Engineer: What is the starting design, and how does it sit on its target?
The target is a class-I glutamine amidotransferase from Bacillota: MKKLLIIKTGTTFPSILKAHGDFEDFIMNQIEISPKDVHVSSVYKNESLPDLNQVSAIMITGSHSMVTDYENWSVHLSQWLTQLLYQPIPVLGICYGHQLLAQTFGGKADYNPKGIEIGTASIALTEAGEKDSLLGVLPKTFLGHVVHSQSATMLPNHGQVLAQNEMDHHHSFFINKNIWGVQFHPEFNVDIMHSYIHQQEGFLTKKGYNLEKVYASVKEHGYGKLLLQRFMELT
The starting design is a 78-residue minibinder: NEEREKEEMAEEALVMFLRIYLQQMEHKAKKGDSKADIEKNFKVYIKSLKDFLKNIGLDFSDEEIKEMAEEVMEELER

In silico complex, binder last:
């Protein structure tokens, strides 16, 4: 039986790991899938990737690493991902994975010129997003938990922008009939989002962010869960 | 024509693969990585390129793949 492949590009903060698990646990909890139906490859630890004939869908996690550092495991992953042009396997890249997919297929990942987006953001679907088989499950304006300093600053030539906001004009995209990227974290809940803000308080204060406003932005919502469950229905 | 489309897709994927490699090499050069480290990474790259091409139905020898990569590298150094 084919499995969901979760490609880990990193691990969360130790305190979050202890309290909530890691990125694959956040994903599995949202979609309520049995661990036996999931294959996890920690590529940042140089774990191997399975043959695609054993895979029904791919999710690529976020990371505290930067795509622009061109670490060997990240470059290897990018090169491996290029074969997806020939495979009708649904792919969802989250945060780091979103940026990596954009750069892999001809776009560009780089530091967001508008700075760090963190908290719960309002995000709007484009016309293409409203008609999209995945993003179209969401209302025209929805909420997403965000924590990122980099973005997909350029999309591949044939990429469609599916969602955007003022902080990131390429908040979600679609390419090659089977590859989605989302900059927000559909796998996060409010507790995880609060913990991410907490772990970065010193950094945010140094960068001039108002912590009270950042914390106040955090809102409970079900849109991330809805998106991830919809992605599994497309497989 | 299905064979022509497959070849065009393979060429597009190959260009993306090589672009990724060259971006990494440019980054390593900016960081001041040694020539020995760059050459070691090149060997890993050749193996990856061979595996990629085989997965899309193109079976090249190690020498052919090395020549392709070296030609791209030489053109960029000009």

Analyst: All structures here are computed, as is every verdict on binding; nothing is measured. The binder lays helix 1 along a largely helical site, reaching from target Tyr86 at one end to target Asp69 and Tyr70 at the other. Helix 3 adds contacts with target Thr82, Gln83 and Tyr86. Each variant is compared with the reference, the best design so far.

Engineer: Take p.Ala13Trp with p.Gln24Met, both in helix 1. Ala13 rests on target Tyr86, while Gln24 lies against target Tyr70 and Val75 and hydrogen-bonds to Asn72 and the Tyr70 backbone.

Analyst: Predicted binding is reduced. Trp13 spreads over target Thr82, Gln83 and Tyr86, but binder Ile56 loses Tyr86. Met24 keeps the packing without the hydrogen bonds. Either crowding or lost bonding could be responsible.

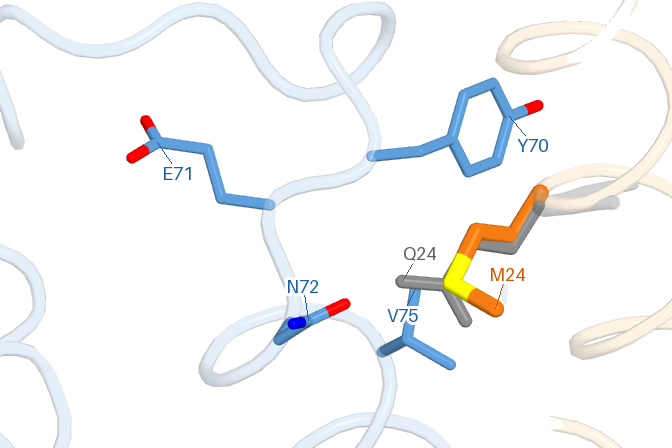
p.Gln24Met near target Tyr70, Asn72 and Val75, with the old side chain gray, the new one orange and target residues blue. Dashes in these pictures mark polar contacts in a single prediction; a bond that most other predictions lack is treated as absent in the text.

Engineer: What about p.Ala13Pro, p.Met16Leu and p.Phe52Val? Ala13 touches target Tyr86, Met16 touches Leu85 and Phe105, and Phe52, in helix 3, touches Thr82 and Gln83.

Analyst: Predicted affinity increases, and this becomes the reference. The new residues keep target Tyr86, Phe105 and Gln83, respectively. Binder Asn55 gains a hydrogen bond to target Gln83, and binder Ile56 now packs there too. Perhaps smaller side chains let helix 3 settle, though no single replacement can be credited.

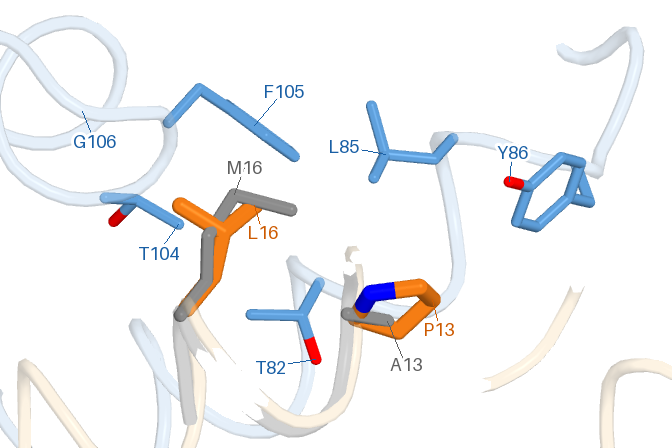
p.Met16Leu and p.Ala13Pro beside target Thr82, Leu85, Tyr86 and Phe105.

Engineer: Consider p.His27Asn with p.Lys28Tyr in helix 1. His27 lies on target Asp69 and Tyr70 and hydrogen-bonds to the Asp69 backbone; Lys28 only grazes Asn72.

Analyst: The variant scores far below the reference, with no reliable binding position. Losing the ring at 27 may matter, but so may the bulk added at 28.

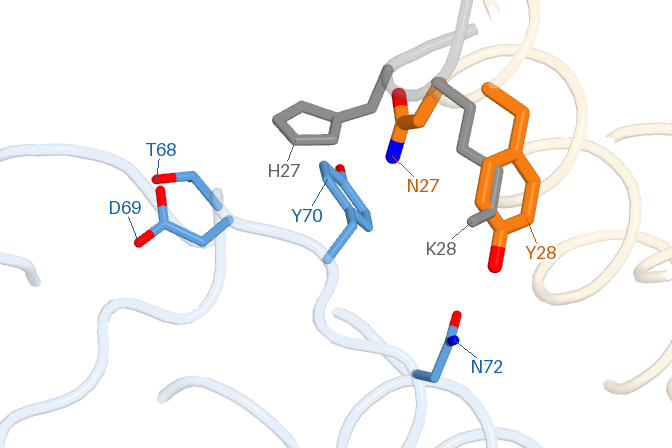
p.His27Asn and p.Lys28Tyr laid onto the earlier design's pose, near target Asp69, Tyr70 and Asn72.

Engineer: And p.Glu12Asp, p.Gln24Asp and p.Ile56Lys? Glu12 touches target Leu85, Gln24 bonds to Tyr70 and Asn72, and Ile56 packs against Gln83 and Tyr86.

Analyst: Predicted binding is greatly reduced, and the binder's placement is uncertain. Aspartate is shorter than both residues it replaces, and lysine puts charge into a packing position; any of these could contribute.

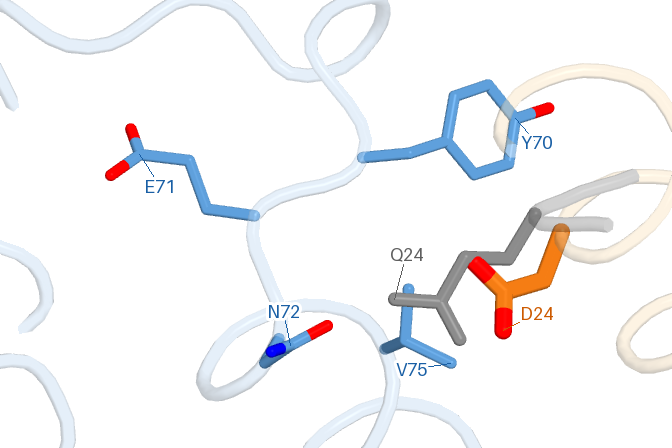
p.Gln24Asp beside target Tyr70, Asn72 and Val75.

Engineer: How does p.Ile56Thr fare, at that helix 3 contact with target Gln83 and Tyr86?

Analyst: It is a poorer predicted binder. Thr56 makes no lasting target contact, and binder Asn55 loses its hydrogen bond to target Gln83. Threonine is branched like isoleucine, but probably too short and polar to fill the space.

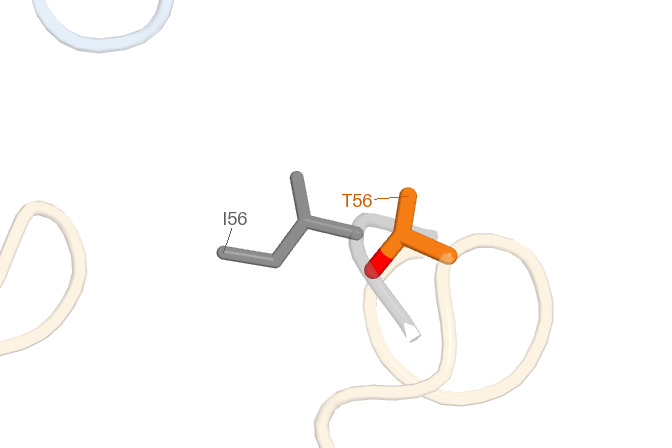
p.Ile56Thr, with the old binder laid onto the new pose and no target residue close enough to draw.

Engineer: In helix 1, Pro13 rests on target Tyr86. What does p.Pro13Ile do?

Analyst: Predicted binding is improved, so Ile13 is carried forward. It touches both Thr82 and Tyr86 of the target. Binder Leu16 also reaches Thr82, and binder Glu12 hydrogen-bonds to Tyr86, although binder Met9 loses its backbone bond there. Isoleucine likely fills this patch better and restores the backbone NH that proline lacks.

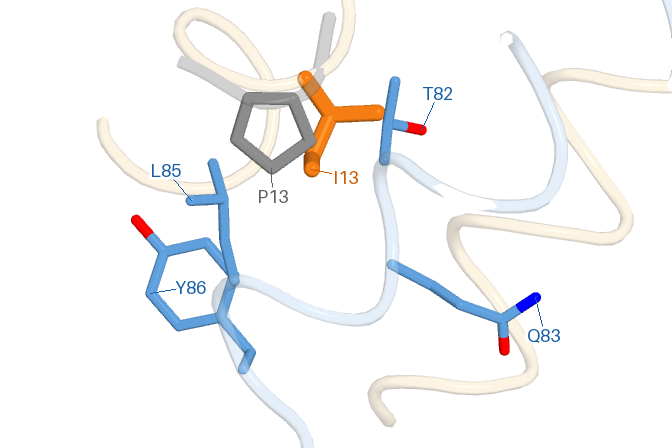
p.Pro13Ile among target Thr82, Gln83, Leu85 and Tyr86.

Engineer: What of p.Ile56Asn, where isoleucine packs on target Gln83 and Tyr86?

Analyst: Predicted affinity decreases sharply. Asn56 trades that packing for a hydrogen bond to target Gln87. Binder Ile13 loses target Thr82, and binder Asn55 loses a backbone bond to Gln87. An amide apparently cannot stand in for the nonpolar surface.

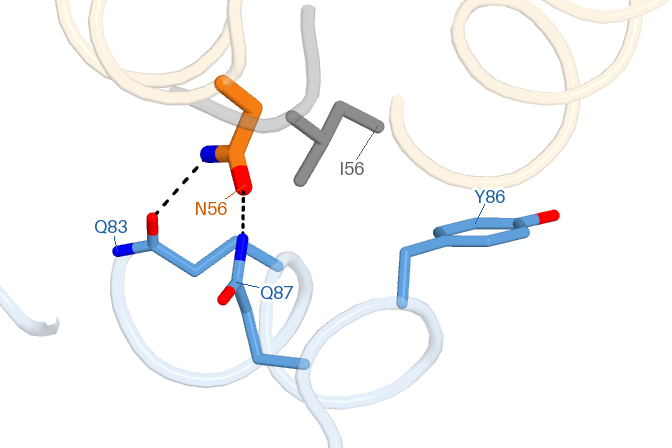
p.Ile56Asn near target Gln83, Tyr86 and Gln87.

Engineer: Take p.Gln24Lys alone. Gln24 hydrogen-bonds to target Asn72 and the Tyr70 backbone, and packs on Tyr70 and Val75.

Analyst: The variant is predicted to bind more weakly. Lys24 retains target Asn72 and Val75 but lets go of Tyr70, and binder Ile20 loses Val75. Glutamine's neutral amide, which both donates and accepts hydrogen bonds, seems better matched to this loop.

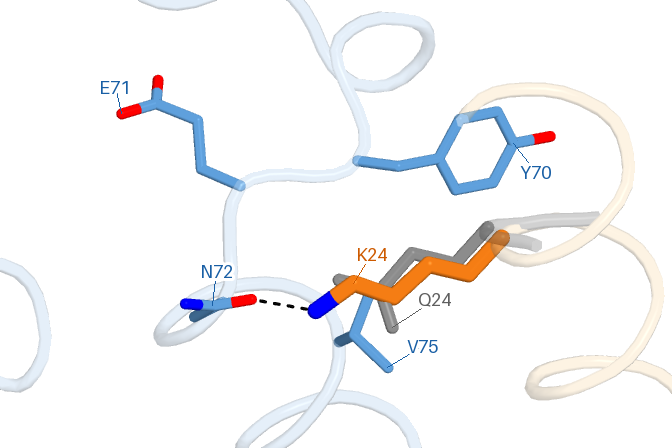
p.Gln24Lys next to target Tyr70, Asn72 and Val75.

Engineer: How about p.Leu16Ala with p.His27Arg? Leu16 contacts target Thr82 and Phe105; His27 contacts Asp69 and Tyr70, bonding to the Asp69 backbone.

Analyst: This scores below the reference. Arg27 keeps the packing and swaps the backbone bond for a salt bridge to target Asp69, and binder Gln23 gains a hydrogen bond to Tyr70. Ala16, however, only brushes target Thr82 and Thr104. Lost hydrophobic contact may outweigh the polar gains.

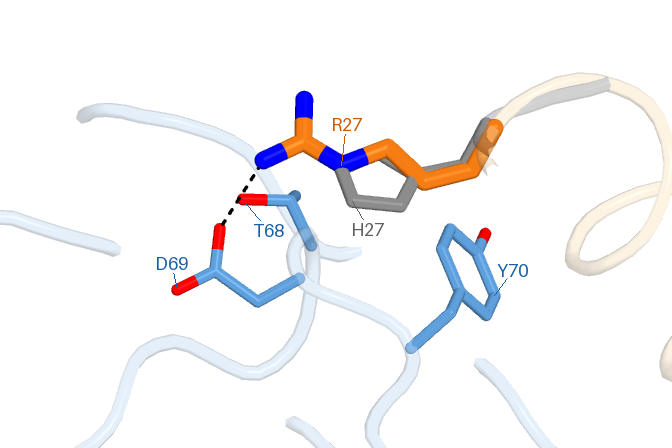
p.His27Arg beside target Thr68, Asp69 and Tyr70.

Engineer: Consider p.Phe17Leu with p.Gln23Leu in helix 1. Phe17 has packing and a backbone hydrogen bond with target Gln79; Gln23 leans on Tyr70.

Analyst: Predicted affinity decreases. Leu17 touches target Gln79 and Thr82 without the backbone bond, Leu23 still meets Tyr70, and binder Ser48 gains a hydrogen bond to Gln79. These contacts offer no clear explanation.

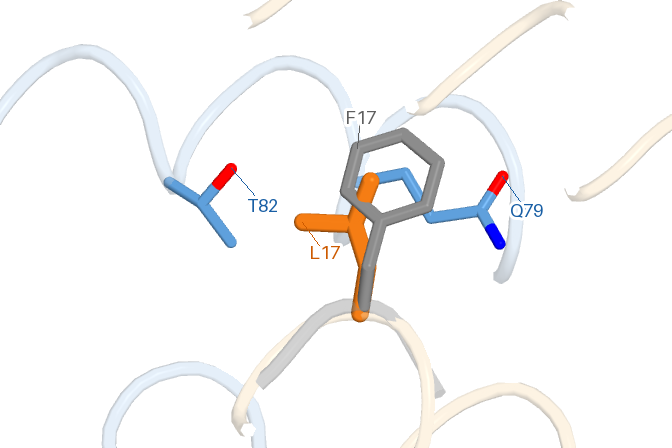
p.Phe17Leu near target Gln79 and Thr82.

Engineer: And p.Met9Leu with p.Glu12Lys, early in helix 1? Met9 lies on target Tyr86, while Glu12 hydrogen-bonds to it and touches Leu85.

Analyst: The pair gives a poorer predicted binder. Leu9 keeps target Tyr86 and Lys12 keeps Leu85, but the hydrogen bond disappears and binder Ile13 loses Tyr86. Lysine cannot accept a bond from the tyrosine hydroxyl, which may contribute.

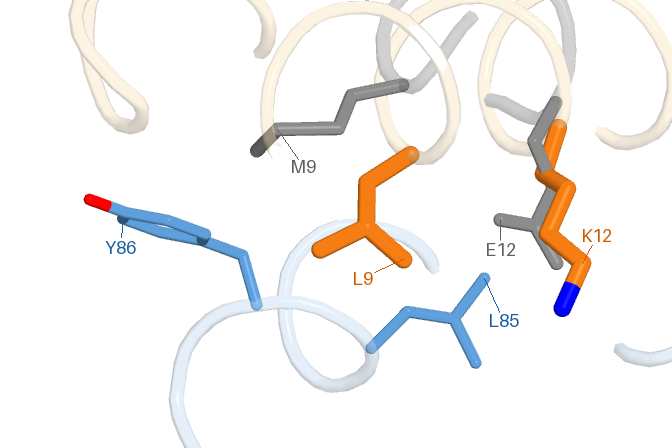
p.Glu12Lys and p.Met9Leu beside target Leu85 and Tyr86.

Engineer: What about p.Ile20Tyr, p.Ile56Asn and p.Arg78Gln? Ile20, in helix 1, sits among target Val75, Ser78, Gln79 and Thr104. Ile56 touches Gln83 and Tyr86, and the binder's terminal Arg78 has no stable contact.

Analyst: Predicted binding is much reduced. Tyr20 shifts toward target Tyr70 and Gln103, binder Gln23 moves from Tyr70 to Gln103, and binder Gln24 loses its bond to Tyr70. Asn56 scarcely meets the target, and binder Gln78 stays clear. The ring may be too bulky, but Asn56 alone already brings a large predicted loss.

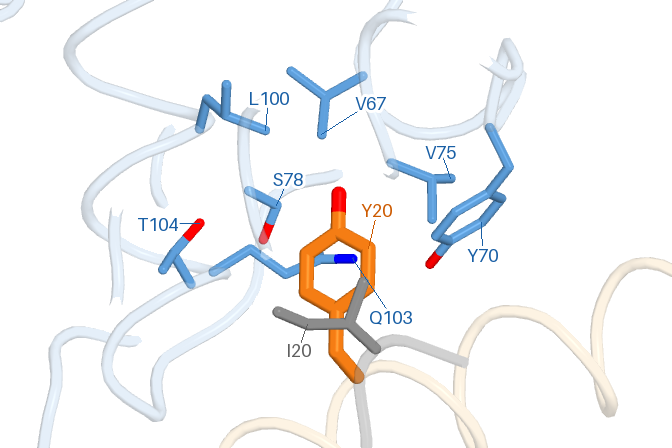
p.Ile20Tyr among target Tyr70, Val75, Ser78, Gln103 and Thr104.

Engineer: Take p.Ile13Glu, p.Ile20Lys and p.Tyr45Ile. Ile13 packs on target Thr82 and Tyr86, Ile20 sits between Val75 and Thr104, and Tyr45, in helix 3, touches Val75 and Gln79.

Analyst: It scores far below the reference, and no convincing complex emerges. Burying charges where the isoleucines sat is plausibly costly, though the three effects cannot be separated.

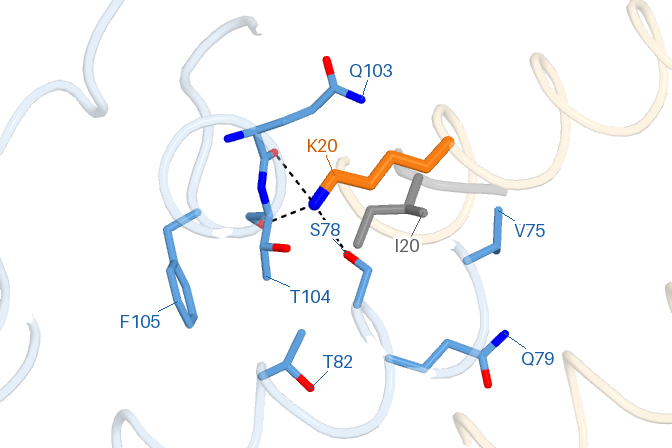
p.Ile20Lys near target Val75, Ser78, Gln79 and Thr104.

Engineer: And p.Ile13Lys with p.Arg19Met? Ile13 meets target Thr82 and Tyr86. Arg19, also in helix 1, hydrogen-bonds to the backbone of target Gln103, Gly106 and Gly107.

Analyst: This is predicted to bind far more weakly. Lys13 moves to target Gln83 and Leu85, bonding to the Leu85 backbone, and Met19 holds no persistent contact. Binder Ile20 and Ile56 lose target Val75 and Tyr86, respectively. Both replacements could hurt: one adds charge to a nonpolar contact, and the other removes hydrogen-bond donors.

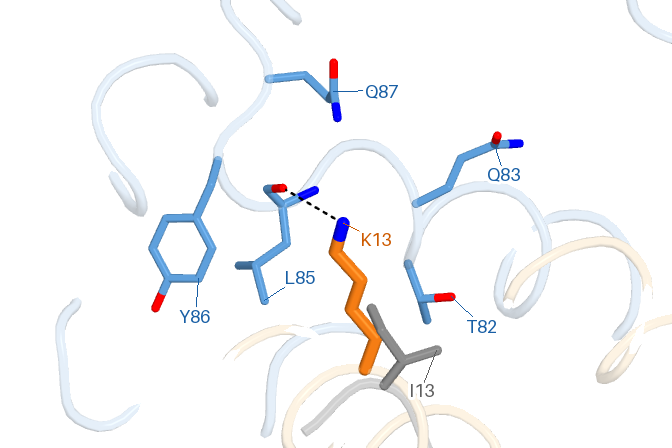
p.Ile13Lys beside target Thr82, Gln83, Leu85 and Tyr86.

Engineer: How do p.Phe17Thr and p.Tyr45His fare? Both original rings touch target Gln79, and Tyr45 also touches Val75.

Analyst: Predicted binding is essentially unchanged, so the reference stays. Thr17 contacts target Gln79 and Thr82, while His45 keeps the packing and adds hydrogen bonding to Gln79. Binder Ile20 trades target Ser78 and Gln79 for Gln103, and binder Gln23 bonds to Tyr70. Gains and losses may cancel.

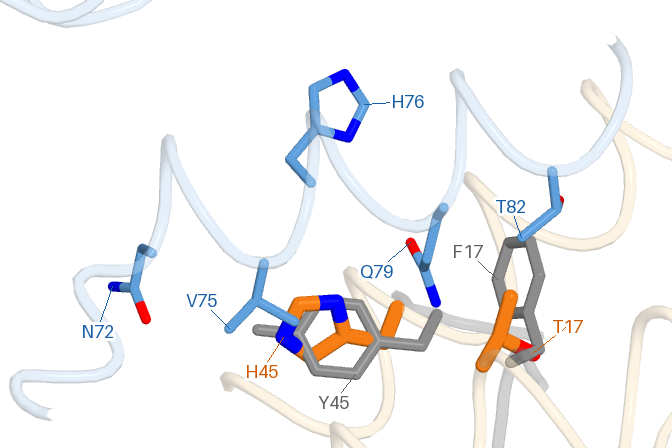
p.Tyr45His and p.Phe17Thr near target Val75, Gln79 and Thr82.

Engineer: What of p.Ala29Arg, at a helix 1 position with no regular target contact?

Analyst: It scores about level with the reference and is not kept. Arg29 also stays off the target, which probably explains the tolerance.

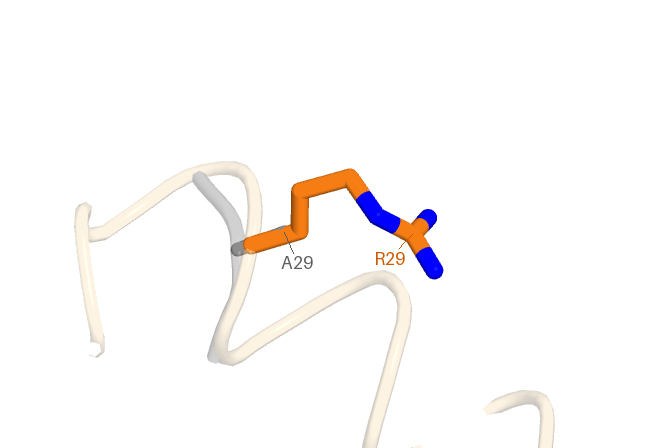
p.Ala29Arg, with no target residue near enough to draw.

Engineer: And p.Phe17Tyr, where phenylalanine has packing and a backbone bond with target Gln79?

Analyst: Predicted affinity holds roughly steady, and Phe17 remains. Tyr17 makes the same contacts, so its hydroxyl seems to add little.

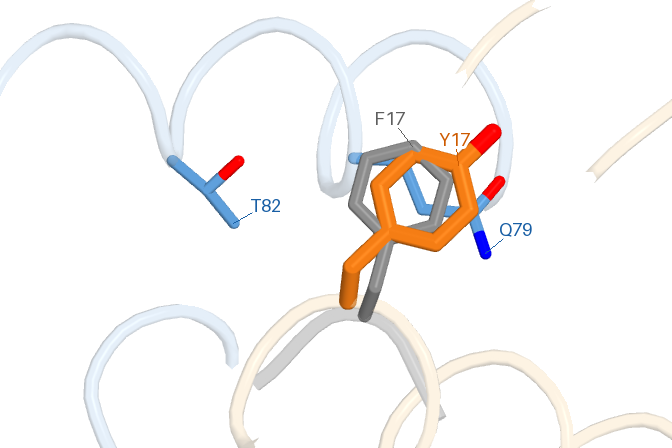
p.Phe17Tyr beside target Gln79 and Thr82.

Engineer: Consider p.Tyr21His with p.His27Tyr in helix 1. Tyr21 just skims target Gln79; His27 packs on Asp69 and Tyr70 and bonds to the Asp69 backbone.

Analyst: The variant is predicted to bind more tightly and becomes the reference. His21 remains peripheral, while Tyr27 packs on target Asp69 and Tyr70 without the hydrogen bond. A larger ring may cover this loop better, but neither replacement is isolated.

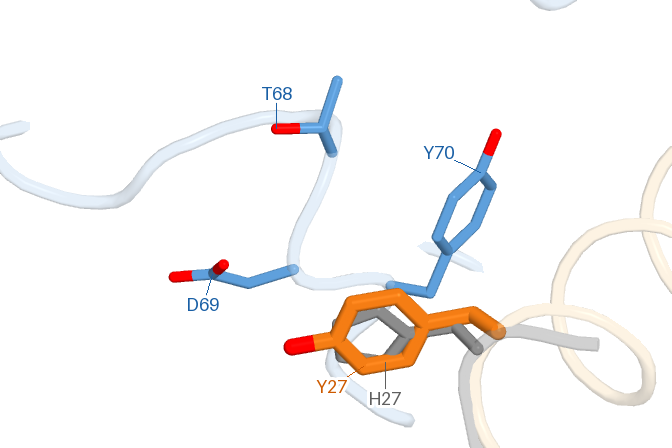
p.His27Tyr near target Thr68, Asp69 and Tyr70.

Engineer: Which design is best overall?

Analyst: That last one, which scores far above the start and has a confidently predicted interface. It carries p.Ala13Ile, p.Met16Leu, p.Tyr21His, p.His27Tyr and p.Phe52Val.
Its sequence is: NEEREKEEMAEEILVLFLRIHLQQMEYKAKKGDSKADIEKNFKVYIKSLKDVLKNIGLDFSDEEIKEMAEEVMEELER

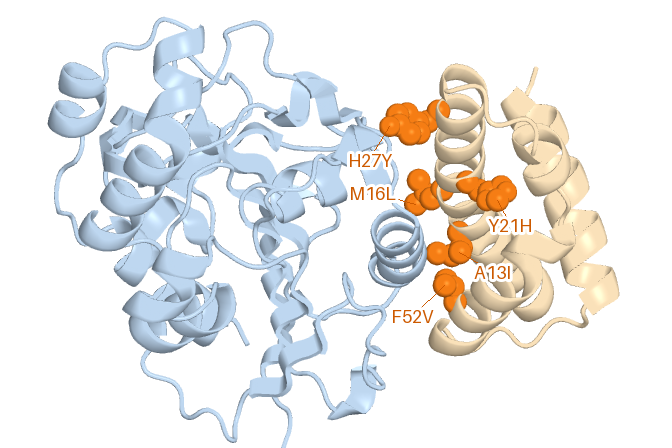
The whole final complex, with the target pale blue, the binder pale orange and side chains that differ from the start as orange spheres.

Engineer: So what does this target want from a binder?

Analyst: The predictions favor medium-sized hydrophobic side chains: Ile13 and Ile56 around target Tyr86, Leu16 against Phe105, and Ile20 between Val75 and Thr104. They favor Gln24 for hydrogen bonding to the target's Tyr70 loop. Single replacements support positions 13, 24 and 56; the rest is inferred from combinations. Those suggest keeping Glu12 to bond with target Tyr86, Arg19 to reach the backbone around Gly106, and an aromatic ring at 27. Binder positions 17 and 29 appear more forgiving. The predictions argue against charge at 13, 20 or 24, a tiny side chain at 16, and polar residues at 56, even one that gains a hydrogen bond.